User: A helical tyrosine lies at the center of an antibody Fv's modeled site on a GNAT family acetyltransferase from Lactobacillales.

Target: MLGGKPLQIITKINYPISIQQFLKLYKTANFVQGKWHDDPTRLQAMLDNTQLTVSLWDGPSLIGLARCLTDFEYTCYLSEIVVHPDYRGRHLGERLIHQIRAYLGNRVSLILRADHSAIGFYSKIGLTRVNNLFRIHREA

Starting Fv: VH: QVQLVQSGAEVKKPGASVKVSCKAFGYTFTDYFIHWVRQAPGQGLEWVGWIVPESGLTNYAQKFQGRVTMTRDTSISTAYMELSRLRSDDTAVYYCARTDRRRMAFEIWGQGTMVTVSS VL: DIQMTQSPSSVSASVGDRVTIACRASESINPKLNWYQQRPGKAPQLLIYAASKLASGVPSRFSGSGSGTDFTLTINSLQPEDFATYYCQQNLPGHMTFGGGTKLEIK

Predicted starting complex, target first:
């Protein structure tokens, strides 16, 4: 319970998200470690080129988001998964991943890069750790 | 041939529930989404929600959240929409329609099911 | 919710006429807009998807255009079977809304 009321968190699939909502969540969750947050054209392009989002709402407030790049047929890359810090510890990250899997079905691979501290979480919920990822790190 | 065949017309009293079925033919039922769309007499189209038959995942329009339940039985390729606490303004033709996961375009429609709610 | 406003609500036209129907979204939806035709007593049928792409089996006299918030359906050289009601629909996944419809009547 938050503020003395039962917590009712609503899950939405591909619900429209404004740049302001997107940035507010990511800043609050300390996810803005790159420089893209200062470029609204780039942020809008990121949202426009996203094929699947799963969002979590507490009333009008966006409190969680999974943003996916996918062809809906073979591959889904989970680009970001973000939960508002005050809402952590409620299995909301697991809910977001479950919703993605349920939307896409078993014929689509789900791929992500985990922070080292989250490897145990992803293994526990059934993702297979792999060791053949190659990356060129972006500079901007 | 690809088609969706719906259950027959229903007459209900206010406060009751109705469950409409939509049976799929001619394609792999679990490969596509099923949507429900309604149309009150003389009115426009109104989206109710969708179900993913493979997983059972649902997504409802806010107006119907709490009153609608969409289910399916993959063994008989059938989707269901149940609407509870019926009111006179729920009187409408209820259509099921099929989309894929990416286009969300309603290419295949059922014939419609008239639900009449009257006291 | 994204609101879809269609205009006009009705139009009278003759066989052979060119008709344009407008649809405006309350926010940008490019290119996630579909058009449907509904004849009396029948289920709707898809005409246009992704704003401008003709659905399978739809005659070339139908065309769609527009982007962002402003979209149009054009019917060149109306045929008797084209007298029906037309609906636009924004199809952002998860939050679909229809326009109010445009009834096309024979003059």

What surrounds that tyrosine?

Model: Target Y103 lies against VH F33, W50 and L57, while VH R101 hydrogen bonds to its backbone. VL meets the target's N14 to P16 loop. Numbering is sequential along each chain. Every structure and binding verdict here is a prediction from a modeled interface, not a measurement.

User: What's the likely effect of VH D31R with VL N30K?

Model: A predicted gain in binding, making this the running best. VL N30 has no stable partner, whereas the longer lysine reaches the backbone of target D48 and T50. VH R31 rests against target R107 despite their like charges, and VH R102 loses its salt bridge to target E73. The lysine's hydrogen bonds offer a plausible explanation, but neither replacement is tested alone.

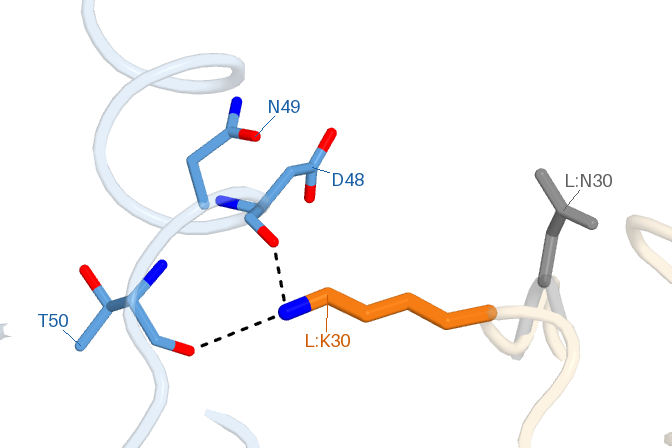
VL N30K beside target D48, N49 and T50, with the old side chain gray, the new one orange and the target blue. Each close-up shows one of several predicted models, with close polar atoms joined by dashes; the text follows the consensus of the predictions, so the two can differ.

User: Suppose we introduce VH V52I, VH R101S and VL G94L. What happens to binding?

Model: Predicted binding decreases sharply. The mutant has no reliable placement, so its contacts are unknown. Serine probably cannot cover target F72, Y103 and L104 as VH R101 does, though added bulk at the other positions may also matter.

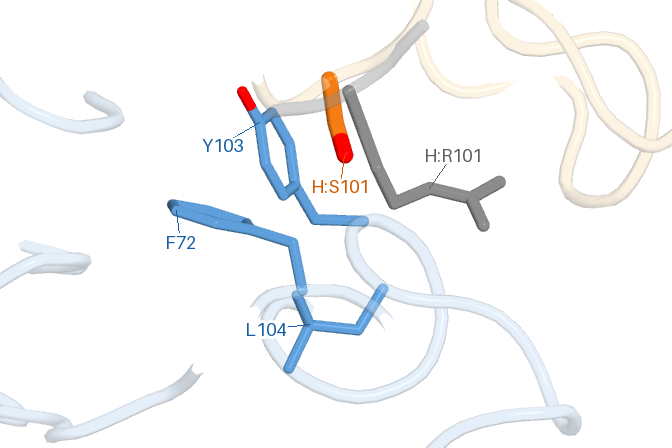
VH R101S with target F72, Y103 and L104.

User: If we swap in VH R31W, S55Y and R101V, does the binder hold on any differently?

Model: Yes, its predicted hold is far weaker, and how it sits is uncertain. The replacements remove VH R31 from beside target R107, along with the VH S55 and R101 side chains that bond to the backbone of target A102 and L104. Any of these could contribute.

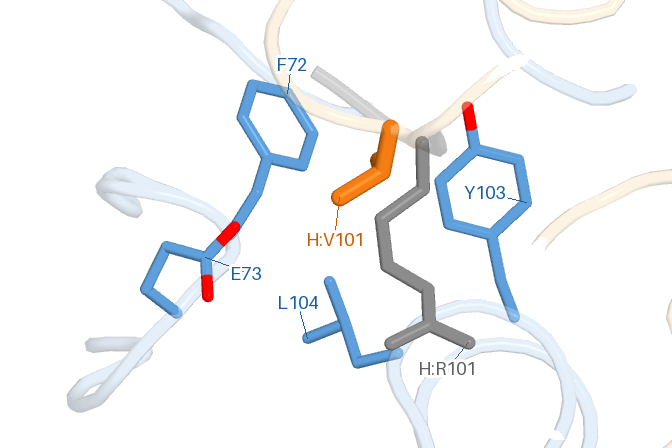
VH R101V laid onto the earlier design's pose, with target F72, E73, Y103 and L104.

User: What's the likely effect of VH V52N and S55G?

Model: A predicted loss. Asparagine adds hydrogen bonds to the backbone of target A102 and Y103, which valine only grazes, but glycine gives up serine's bond and packing at A102. The new bonds may not repay that loss and the cost of burying a polar amide.

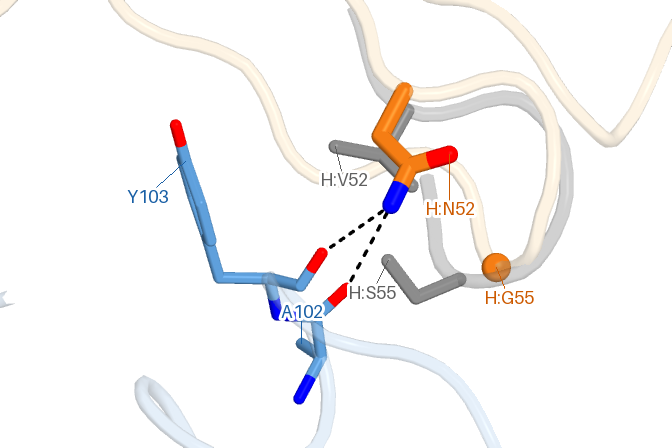
VH V52N and S55G with target A102 and Y103.

User: What happens with VH F33R, VH V52K and VL P93N?

Model: Computed binding falls steeply, with no dependable structure to explain it. In the running best, VH F33 and V52 sit by target Y103, and VL P93 meets target N14. Two added positive charges may be hard to accommodate in the largely nonpolar surroundings of Y103.

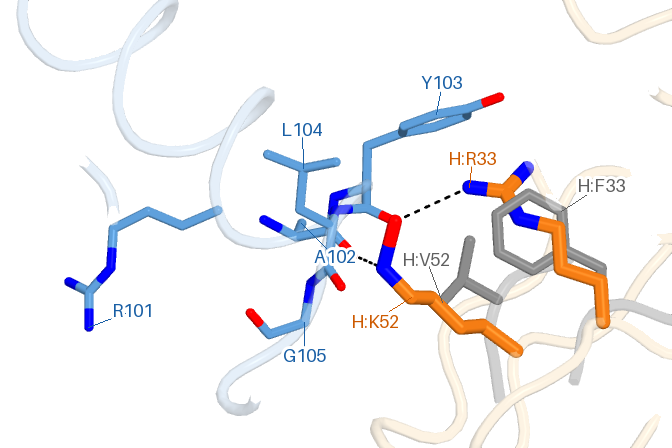
VH V52K and F33R with target residues R101 through G105.

User: With VL P93T and G94I, does it hold on differently?

Model: Yes, it is expected to hold less well. Threonine meets target P16 where proline meets N14, and isoleucine makes fuller contact with target I13. However, VH R101 loses its packing on target F72, and VL K30 on target D48, suggesting that the local gain disturbs the wider fit.

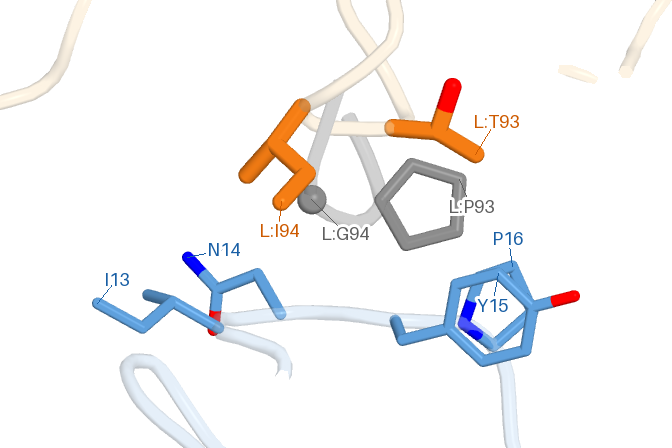
VL P93T and G94I with target I13, N14, Y15 and P16.

User: What's the likely effect of VH R31K with VL K30I?

Model: A loss in modeled binding. Isoleucine's side chain cannot make VL K30's hydrogen bonds to target D48 and T50, and VH K31 only brushes target R107. The backbone bond from VH R101 to target Y103 also goes. This fits a useful role for VL K30 without isolating it.

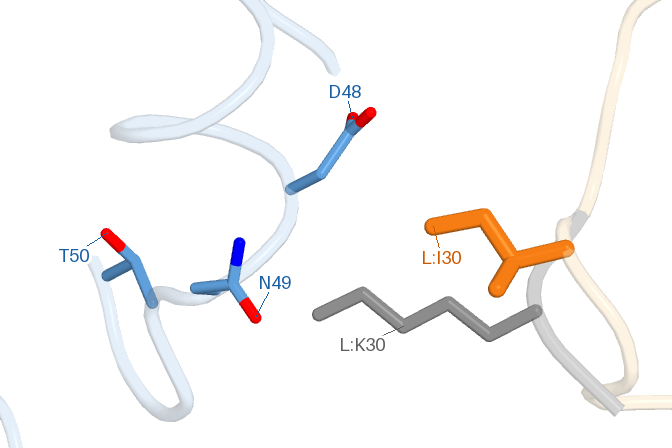
VL K30I with target D48, N49 and T50.

User: Suppose we introduce VH F33Y and R102E. What happens?

Model: Predicted binding decreases. Tyrosine keeps the ring contact with target Y103 and adds a bond to its backbone, but glutamate gives up most of VH R102's contact with target F72. VH R101 gains a bond to F72 while losing its backbone bond to Y103 and its packing on target L104. The added bonds apparently do not cover the losses.

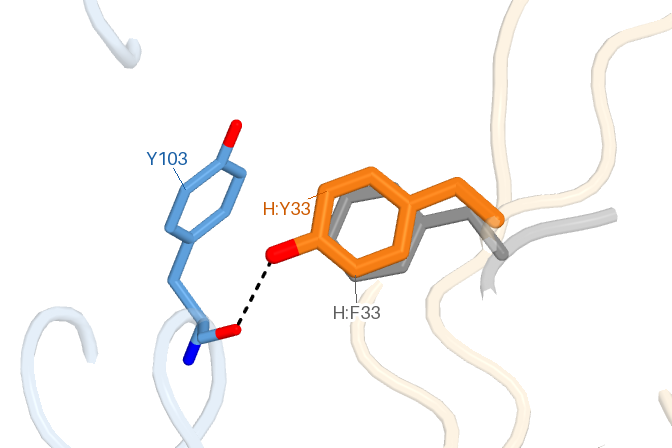
VH F33Y with target Y103.

User: If we swap in VL P93S and H95D, does the hold change?

Model: Yes, it is predicted to hold on better, and this becomes the running best. VL H95 hardly reaches target Y15, whereas aspartate forms a salt bridge with target K12. Serine trades proline's contact with target N14 for P16. The earlier threonine makes that trade in a weaker mutant, so the charge pair is the likelier contributor, though it is not tested alone.

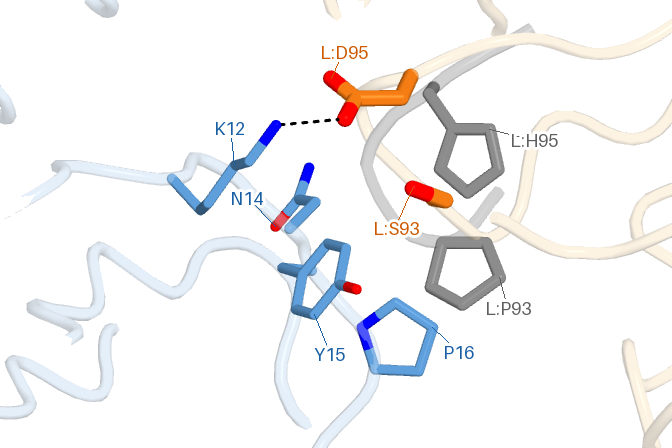
VL P93S and H95D with target K12, N14, Y15 and P16.

User: What's the likely effect of VH S55T with VL K53T?

Model: No real change is predicted, so the running best stays. Threonine retains a hydroxyl and, like VH S55, both bonds to and rests against target A102. VL position 53 has no lasting target contact with either side chain.

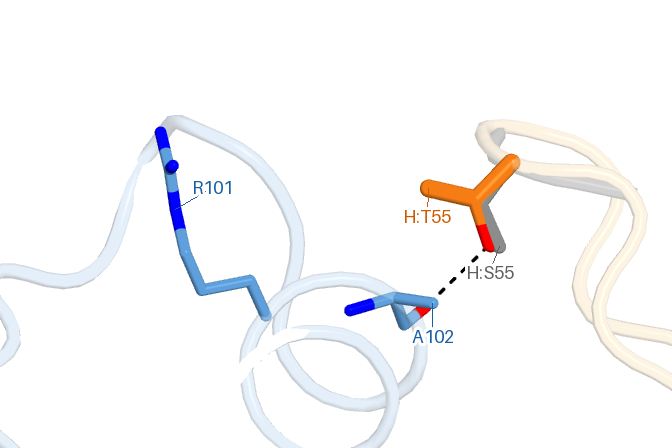
VH S55T with target R101 and A102.

User: What happens with VH S55L and L57R?

Model: Modeled binding decreases greatly. Leucine still touches target A102 but lacks serine's hydroxyl for the backbone bond. Arginine keeps A102 and bonds to target Q99, yet leaves Y103. VH M104 also loses Y103, and VL contacts with target N14 and P16 lapse, suggesting disruption across both chains.

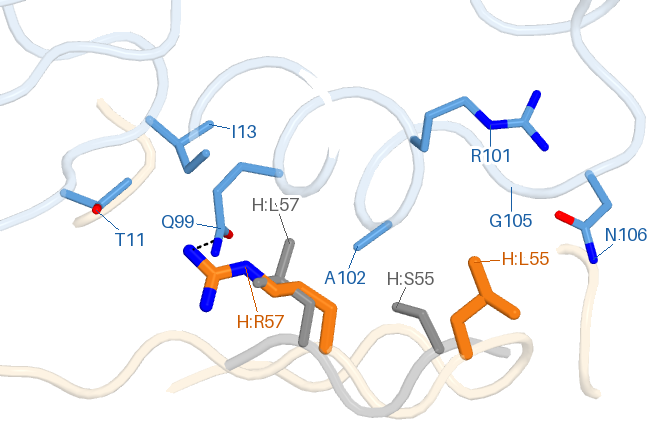
VH L57R and S55L with target residues including Q99, R101 and A102.

User: With VL K30Y and L92T, does it hold on differently?

Model: Yes, its predicted hold weakens. In the running best, VL K30 engages target D48 through packing, a backbone hydrogen bond and a salt bridge. Uncharged tyrosine keeps none of these. VL position 92 only skims target N14 either way, so losing lysine is the more plausible cause.

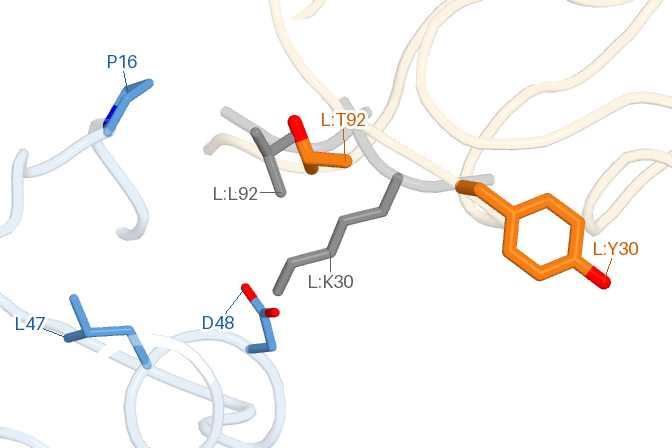
VL K30Y and L92T with target P16, L47 and D48.

User: What's the likely effect of VH E54G and R101P?

Model: A predicted loss. Glycine drops glutamate's contact with target G105 and its bond to the N106 backbone. Proline keeps target F72 but, having no hydrogen bond donor, cannot reproduce arginine's bonding to Y103 and L104. Both losses may count.

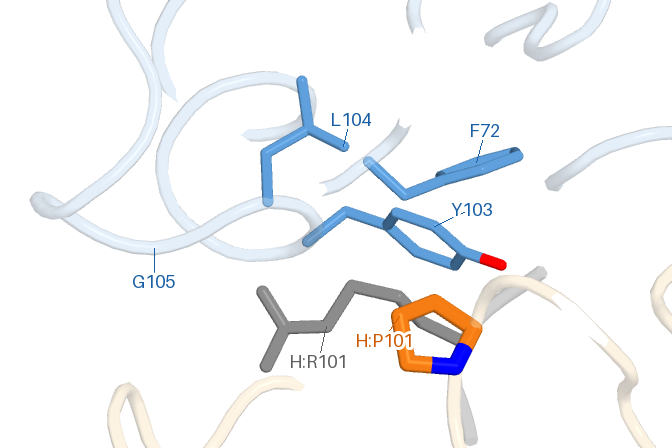
VH R101P with target F72, Y103, L104 and G105.

User: Suppose we introduce VH R101K, VL N91D and VL L92Y. What happens?

Model: Predicted binding increases, giving a new running best. Like arginine, lysine lies against target F72 and Y103 and bonds to Y103 and L104, and it adds a bond to the F72 backbone. Tyrosine settles against target P16, whereas leucine only grazes N14. VL position 91 has no settled target contact before or after. Lysine's fit and the ring against proline may outweigh contacts lost elsewhere with target I13, P16 and Y103, but their shares are unknown.

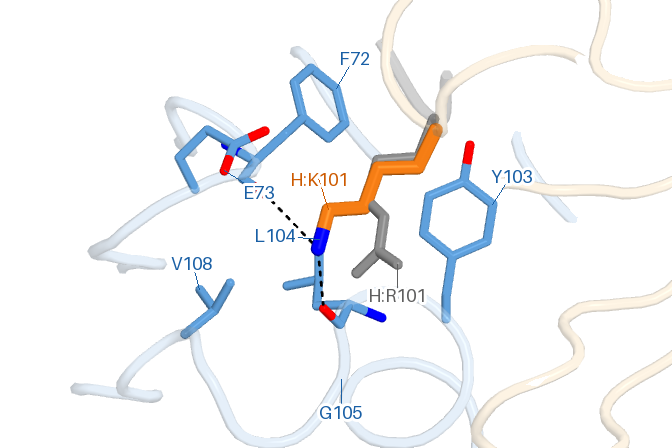
VH R101K with target residues including F72, Y103 and L104.

User: If we swap in VH R31N, VH K101P and VL S93P, does the hold change?

Model: Yes, it is expected to hold far less well. VH P101 keeps only target F72, losing lysine's hydrogen bonds, and VH N31 scarcely meets target R107, though it removes a like charge. VL P93 still touches target P16, but VL Y92 loses that contact and VL D95 loses its bridge to target K12. Losses on both chains may explain the size of the drop.

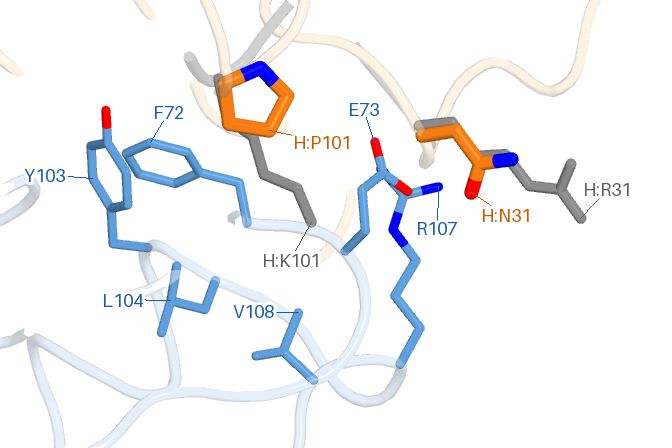
VH K101P and R31N with target residues including F72, Y103, L104 and R107.

User: Which design is best overall?

Model: The one carrying VH D31R and R101K with VL N30K, N91D, L92Y, P93S and H95D. Its predicted binding is far better than the start's, and its interface is modeled with confidence.

Final Fv: VH: QVQLVQSGAEVKKPGASVKVSCKAFGYTFTRYFIHWVRQAPGQGLEWVGWIVPESGLTNYAQKFQGRVTMTRDTSISTAYMELSRLRSDDTAVYYCARTDKRRMAFEIWGQGTMVTVSS VL: DIQMTQSPSSVSASVGDRVTIACRASESIKPKLNWYQQRPGKAPQLLIYAASKLASGVPSRFSGSGSGTDFTLTINSLQPEDFATYYCQQDYSGDMTFGGGTKLEIK

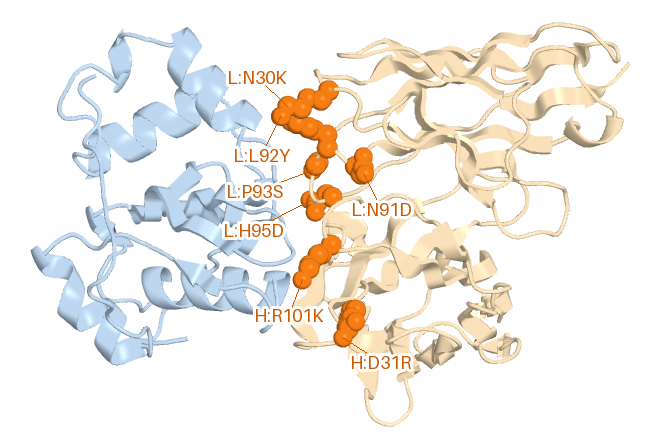
The whole final complex, with the target pale blue, the binder pale orange and side chains that differ from the start as orange spheres.

User: What does this target want from a binder?

Model: The predictions favor nonpolar packing around target Y103, from VH F33, W50 and L57, bordered by hydrogen bonds to the target's backbone. That means a long, positive donor, lysine or arginine, at VH 101 for target F72, Y103 and L104, serine or threonine at VH 55 for target A102, and VH E54 for target N106.

On VL, they favor K30 by target D48, D95 opposite target K12, and Y92 and S93 against target P16, with VL G94 bonding backbone to backbone with target N14.

They disfavor mutants with short side chains or proline at VH 101, no small hydroxyl side chain at VH 55, positive charges at VH 33, 52 or 57, bulk at VL 94, or hydrophobic residues at VL 30. Because the replacements come in groups, each preference remains an inference.